Biochemist: The target is the EKC/KEOPS complex subunit BUD32 from Saccharomycetales: MSVQLINKAQELLNNIPLNVISQGAEAIVFETQTHPFLPKSNQLSTTKFIIKYRPRKPYRHPTLDLQIVNSRTQSEARLLHKLYQLGIKAPRLMAVDGPNGIIWMESVGGTLPNGETSSLKNMLWFKEKSQEERKDSENESNIALDGEVRDIMSKVGAAVAKLHLANIVHGDLTSSNIILDQRNDKWEPMLIDFGLSSYSLLAEDEAVDLYVLERALISTHPIYFKSYNEWLLQGYERTFKEASSSKKFKEISRRLQDVRLRGRKRSMLG

The starting design is a 68-residue minibinder: SNVEVTDDPSVFLDDDDDDEDSRNVVYIFPFEDYGVTEDNLEYIASKFKEYVDSTGPGAKAKLIRVKR

The two are predicted to dock like this:
């Protein structure tokens, strides 16, 4: 993590307090309780929001780098607002500065009993650990008996289905990019990080989204991934059925089988 | 710098590639959330303009007032 990048972000943001919550290859994500454009008397101490910052890349030609940063930032922001207009759960867009690579958005999610953020990844690890600690009472205990996990995974499937029914492909659908927001004592999944998202009418592209999530579940949750994927796909299918789009689901499902076979062939050849 | 105030988010959502607004700074605020009121709108617009003026020459900006 570069202090210079954090200082640059603070300078652009009127020196408001910023807490780094993640850093990826292209962006740094901050959390803050300070609205940059409100007077001090109007600041709400309980309000938090997220700032995503795409810093300039010194290894790119300066003009090309500006175009990439601006284009990606604006596209992500426009998609967030479009999702809001469509009623698809995602962080609400608050502001965007394309040339400086800054997006302000709603802070979503919460904290699990173990102190971790409420990503799907962390929730599943928490539940798996809790399930293992109870195995001594029953040798056949497994995560499949946890109705809450099944409900969460089914709702994740529904959330992805709603996105695909709007012809939007997430493009980076990992269990870390699914945040569980607690509303009315229930965990509701919300997709985050639309930086690689695009519009597509092709069932192949929706199938790739599902495959990426399936591979993420295999990688991060190898013991129970079959159950998680089954419940995910049940919720996904039900949502398409409820939207009178079962034919599209069957096409996506067929393409998913093809994508799985291509991944297996690649592994055998390597 | 020029700050346009509007209630119409379609000027932000427009995908027209002929439009230079892809380089604009845009502030979208949910009126009823996050402490924004009619009483502080002029202040917010002024601070937003200060921000826009600090981002470099030729910046254009939109302040979009989005209900809910």
């Amino acid at each position: 993590m570069s202090v210079q990048l954090i200082n640059k972000a603070q300078e652009l943001l009127n020196n408001i307090p910023l807490n780094v919550i993640s850093q990826g290859a292209e962006a740094i994500v901050f959390e803050t309780q300070t609205h940059p454009f409100l007077p001090k008397s109007n600041q709400l101490s309980t309000t938090k929001f997220i700032i995503k910052y795409r810093p300039r890349k010194p290894y790119r030609h300066p003009t090309l780098d500006l175009q990439i940063v601006n284009s990606r930032t604006q596209s992500e922001a426009r998609l967030l607002h479009k999702l809001y207009q469509l009623g698809i759960k995602a962080p609400r867009l608050m502001a965007v500065d394309g040339p400086n690579g800054i997006i302000w958005m709603e802070s979503v999610g919460g904290t699990l009993p173990n102190g971790e953020t409420s990503s799907l990844k962390n929730m599943l690890w928490f539940k798996e650990k809790s399930q293992e600690e109870r195995k001594d009472s029953e040798n056949e205990s497994n995560i499949a008996l946890d109705g809450e996990v099944r409900d969460i995974m089914s709702k994740v499937g529904a959330a992805v289905a709603k996105l695909h029914l709007a012809n939007i492909v997430h493009g980076d659908l990992t269990s870390s990019n699914i945040i569980l927001d607690q509303r009315n004592d229930k965990w509701e999944p919300m997709l985050i990080d639309f930086g690689l998202s695009s519009y597509s009418l092709l069932a192949e592209d929706e199938a790739v989204d599902l495959y990426v999530l399936e591979r993420a579940l295999i990688s991060t949750h190898p013991i129970y991934f079959k159950s998680y994927n089954e419940w995910l796909l049940q919720g996904y299918e039900r949502t398409f059925k409820e939207a009178s789009s079962s034919k599209k689901f069957k096409e996506i499902s067929r393409r998913l089988q093809d994508v799985r076979l291509r991944g297996r062939k690649r592994s055998m050849l390597g | 710098s020029n700050v346009e105030v509007t209630d119409d988010p379609s000027v932000f959502l427009d995908d027209d590639d002929d439009d230079e607004d892809s380089r604009n700074v845009v502030y979208i605020f949910p009126f009823e959330d996050y402490g924004v009121t009619e009483d502080n709108l002029e202040y917010i617009a002024s601070k937003f303009k200060e921000y826009v003026d600090s981002t470099g020459p030729g910046a254009k900006a939109k302040l979009i007032r989005v209900k809910r």

Structural biologist: Every structure and binding outcome here is computed, not measured.

Biochemist: Does the K47D mutant bind more strongly or more weakly?

Structural biologist: Neither; predicted binding is about equal, so the edit is dropped. Lys47, in the binder's third helix, rests against target Phe37, whereas aspartate makes no lasting contact. Contacts come and go elsewhere, so the lysine's contribution may be small or offset.

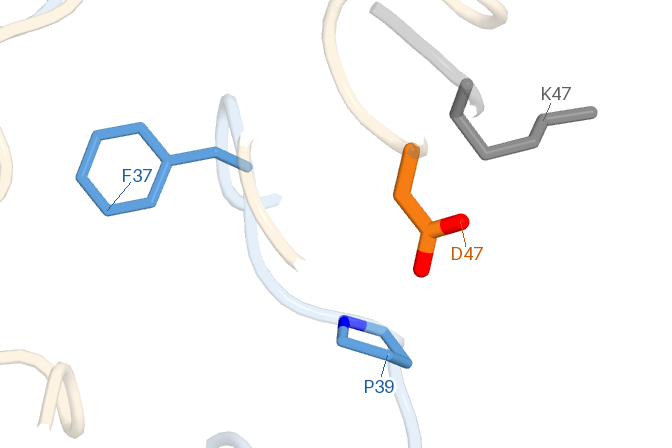
K47D is shown with the old side chain gray, the new one orange, and target Phe37 and Pro39 blue. Only one of the repeated predictions is pictured each time, with dashes for its possible hydrogen bonds; the text goes by what most predictions agree on, which may be fewer bonds.

Biochemist: How does V25T change binding?

Structural biologist: It boosts predicted binding, and this becomes the working design. Val25, on the binder's second strand, lies against target Asp97; the similarly sized but polar threonine only grazes target Gln74 and Val96. Binder Phe31 gains contact with target Tyr84, but nothing local clearly explains the improvement.

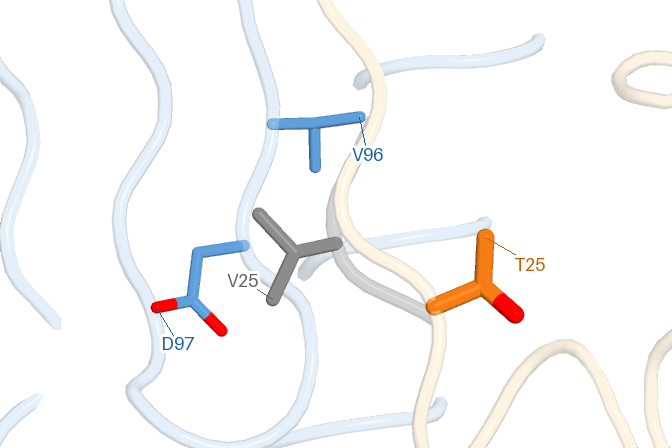
V25T is shown with target Val96 and Asp97.

Biochemist: Is N40D/A59R an upgrade or a downgrade?

Structural biologist: A predicted upgrade, and both edits are kept. In the third helix, Asn40 only brushes target Leu38 and Asn42, while aspartate packs against the first and hydrogen-bonds to the second. Loop residue Ala59 has no steady partner, but the long, positive arginine forms a salt bridge with target Asp97. Either edit could be responsible.

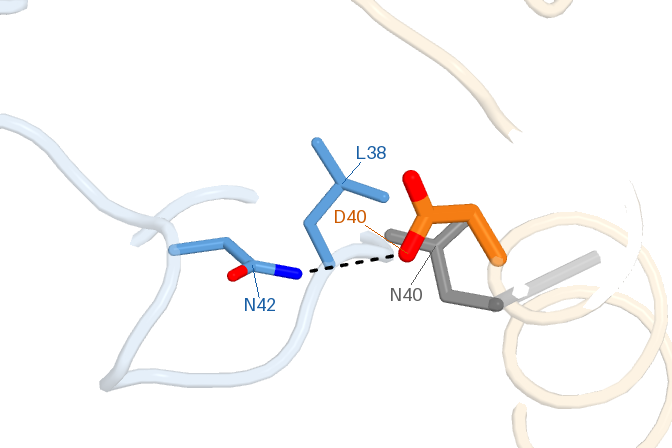
N40D is shown with target Leu38 and Asn42.

Biochemist: How would F48A change engagement with the target?

Structural biologist: It strengthens modelled engagement and joins the working design. Phe48, also in the third helix, contacts target Phe37 and Ala95; alanine scarcely reaches Phe37. Meanwhile, binder Tyr34 and Gly35 gain backbone hydrogen bonds to target Asn42. Removing the bulky ring may let the surfaces settle together more comfortably.

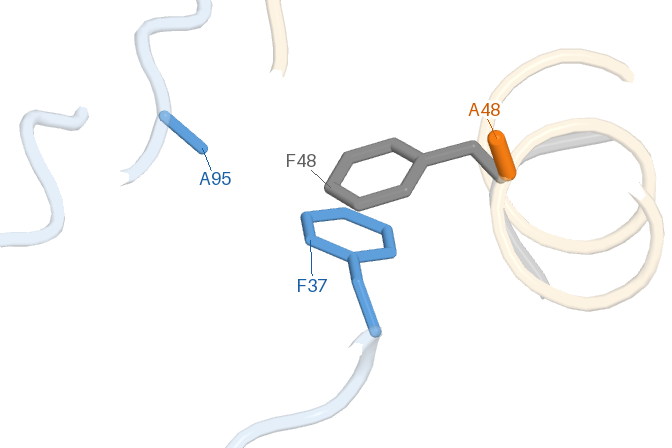
F48A is shown with target Phe37 and Ala95.

Biochemist: Stronger or weaker with R23K?

Structural biologist: About equal in the predictions, so Arg23 stays. At this second-helix position, both positive side chains merely skim target Asn70 and Pro99, leaving little interaction to change.

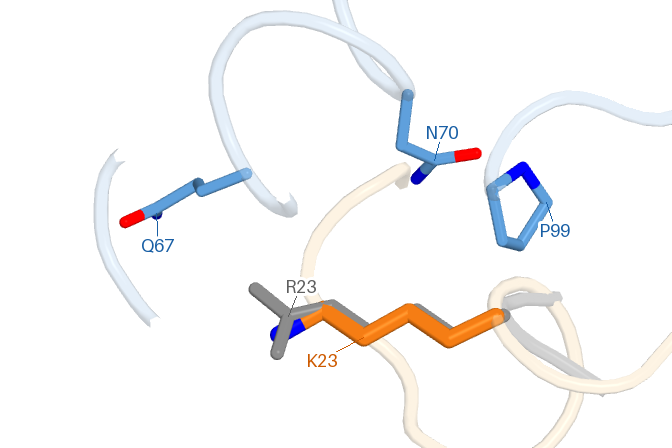
R23K is shown with target Gln67, Asn70 and Pro99.

Biochemist: What does F12M do to binding?

Structural biologist: It erodes predicted binding and is set aside. Phe12, in the first helix, nestles against target Ala77, Arg78, Leu93 and Val96, with a backbone hydrogen bond to Arg78. Methionine keeps those neighbours but lacks the bond here. A rigid aromatic ring may fill this largely hydrophobic patch better than a flexible chain.

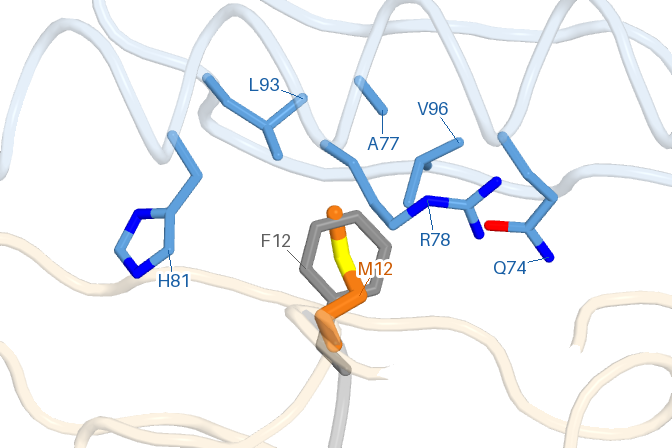
F12M is shown with target Ala77, Arg78, Leu93 and Val96.

Biochemist: Is Y43E a step up or down?

Structural biologist: Neither; it is a predicted sideways move and isn't kept. Tyr43, in the third helix, lies against target Leu38 and Pro39. Glutamate retains only the proline contact, suggesting that the ring is dispensable.

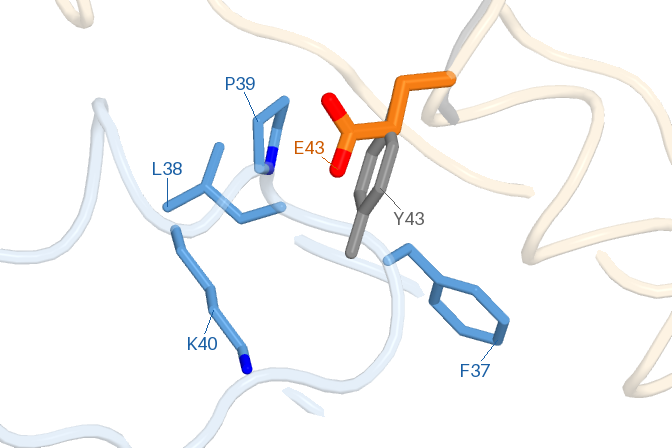
Y43E is shown with target Phe37, Leu38, Pro39 and Lys40.

Biochemist: How would I28A/Y51K affect engagement?

Structural biologist: It greatly weakens predicted engagement, so neither edit is kept. On the second strand, position 28 still touches target Phe37 as alanine. In the third helix, Tyr51 packs against target Phe37, Asp97 and Trp104 and hydrogen-bonds to Asp97; lysine loses all of this and only grazes target Leu12 and Asn14. Lost aromatic packing is a plausible cause, though shrinking Ile28 could also matter.

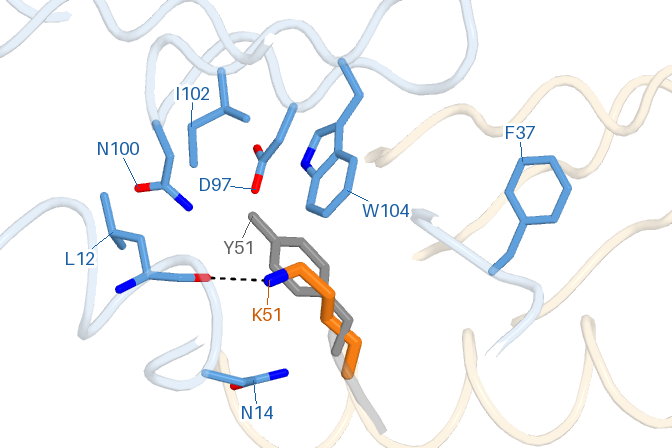
Y51K is shown with target Leu12, Asn14, Phe37, Asp97 and Trp104.

Biochemist: Is binding stronger or weaker with D16Y?

Structural biologist: Neither; computed binding is similar, and Asp16 stays. This loop position hardly reaches target Arg78 with either side chain, so the added ring apparently finds little to rest on.

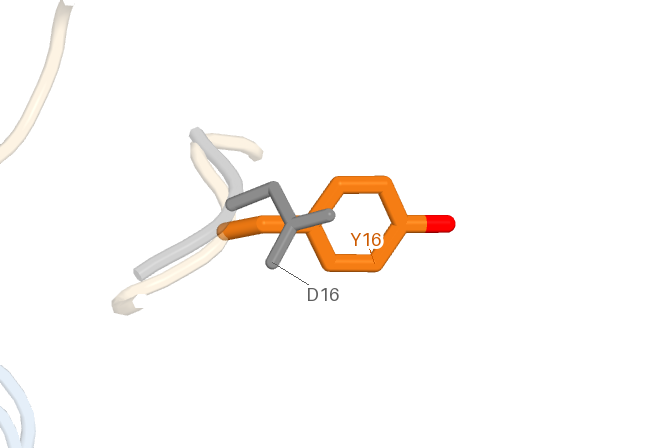
D16Y is shown with no target residue close enough to draw.

Biochemist: Briefly, how does F31D change binding?

Structural biologist: It leaves predicted binding about as is, so the working design stands. Loop residue Phe31 leans on target Tyr84 and Arg92, while aspartate forms a salt bridge with Arg92. The charge pairing may compensate for the lost packing.

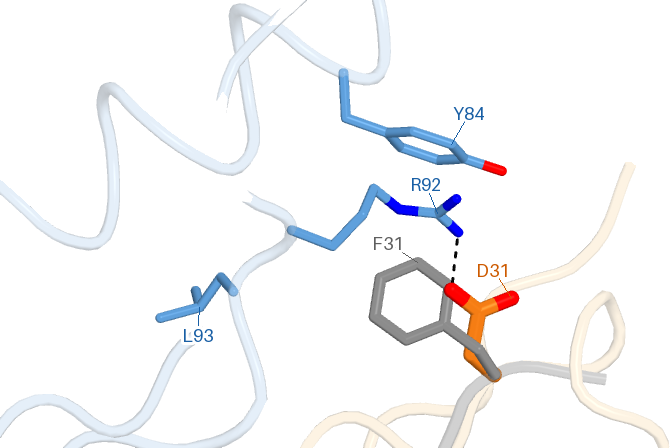
F31D is shown with target Tyr84, Arg92 and Leu93.

Biochemist: Upgrade or downgrade for the F12L/D33F mutant?

Structural biologist: A predicted downgrade, and both edits are dropped. Leucine at position 12 touches target Arg78 and His81, giving up the ring's contacts with Ala77, Leu93 and Val96. At loop position 33, phenylalanine meets target His35 and Met94 but forfeits aspartate's salt bridge to Arg92. Either loss could hurt, and this mutant cannot separate them.

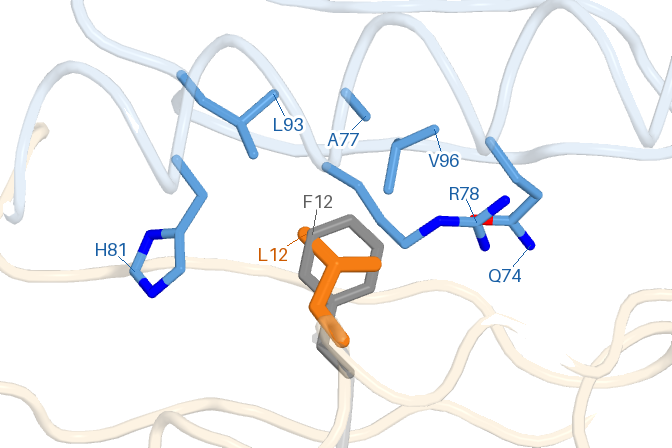
F12L is shown with target Ala77, Arg78, His81, Leu93 and Val96.

Biochemist: How would F29L alter engagement?

Structural biologist: Modelled engagement is essentially unchanged, so Phe29 remains. This loop residue packs against target His81, Leu93 and Met94 and pairs backbone to backbone with Met94. Leucine loses the Met94 packing but preserves the rest, so a smaller hydrophobic side chain seems adequate.

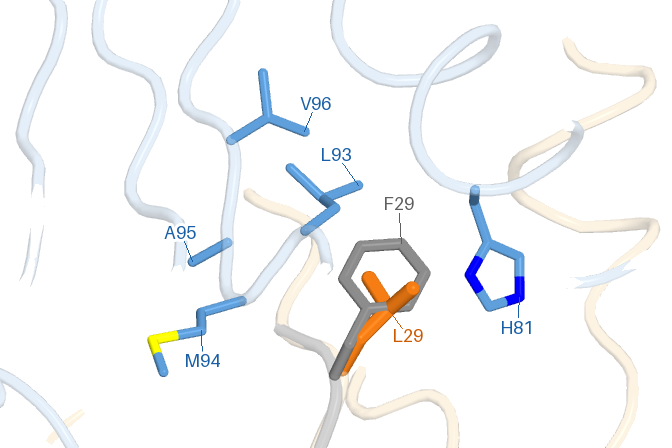
F29L is shown with target His81, Leu93 and Met94.

Biochemist: And F29Q: stronger or weaker?

Structural biologist: Weaker in the predictions, so it isn't kept. Glutamine retains the same contacts as leucine and even adds a hydrogen bond to target His81. The position probably favors hydrophobicity: the new bond may not repay the cost of taking a polar amide out of water.

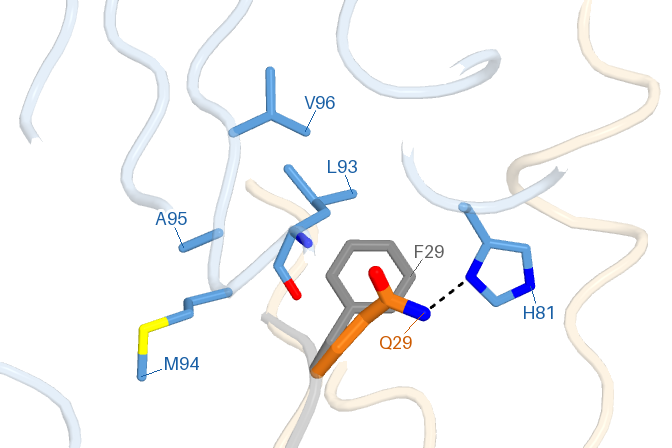
F29Q is shown with target His81, Leu93 and Met94.

Biochemist: What happens to binding with F12M/Y51F?

Structural biologist: Predicted binding erodes, and the working design stands. Met12 loses contact with target Val96 but keeps the backbone bond to Arg78 this time, again suggesting that side-chain fit matters. Phe51 preserves tyrosine's packing but, lacking the hydroxyl, cannot hydrogen-bond to target Asp97. Since F12M alone also fares worse, the hydroxyl's value remains unresolved.

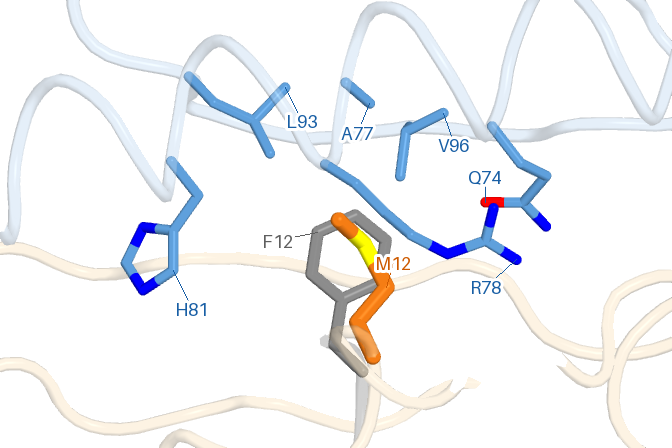
F12M is shown with target Ala77, Arg78, Leu93 and Val96.

Biochemist: Is D15A/D33E an upgrade or a downgrade?

Structural biologist: A predicted upgrade, and both loop edits are kept. Position 15 makes a backbone hydrogen bond to target Arg78 as either aspartate or alanine. Glu33 retains the salt bridge to target Arg92 and also packs against it, perhaps thanks to its extra methylene. Binder Tyr34 loses several contacts, however, and neither edit can be credited alone.

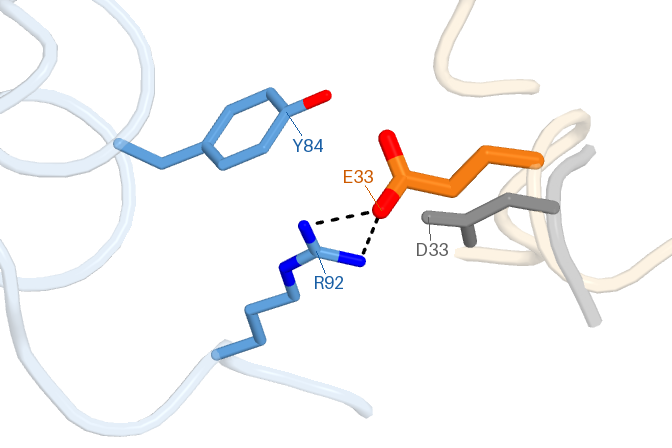
D33E is shown with target Tyr84 and Arg92.

Biochemist: Which design ranks best overall?

Structural biologist: The one carrying D15A/V25T/D33E/N40D/F48A/A59R. It is predicted to bind far better than the starting design, with a confidently modelled interface.

Its sequence is: SNVEVTDDPSVFLDADDDDEDSRNTVYIFPFEEYGVTEDDLEYIASKAKEYVDSTGPGRKAKLIRVKR

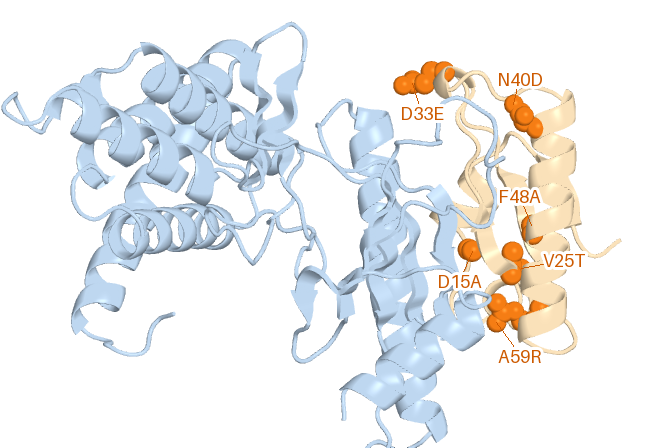
The final complex shows the target in pale blue and the binder in pale orange, with side chains that differ from the start as orange spheres.

Biochemist: What does this target want from a binder?

Structural biologist: The predictions favor hydrophobic packing around a paired backbone, with binder Tyr27 and Phe29 hydrogen-bonding to target Val96 and Met94. They favor phenylalanine at binder position 12, against target Ala77, Arg78, Leu93 and Val96, and either phenylalanine or leucine at 29. Tyrosine at 51 appears to suit target Phe37, Asp97 and Trp104, although that evidence comes from paired edits.

Complementary charges surround this packing in the best model: binder Glu33 pairs with target Arg92, binder Asp17 with target Arg78, and binder Arg59 with target Asp97. The predictions also prefer threonine to valine at binder position 25 and alanine to phenylalanine at 48, while 16, 23, 31, 43 and 47 tolerate the replacements tried.

They argue against methionine at 12, a polar amide at 29, the F12L/D33F pair and especially I28A/Y51K.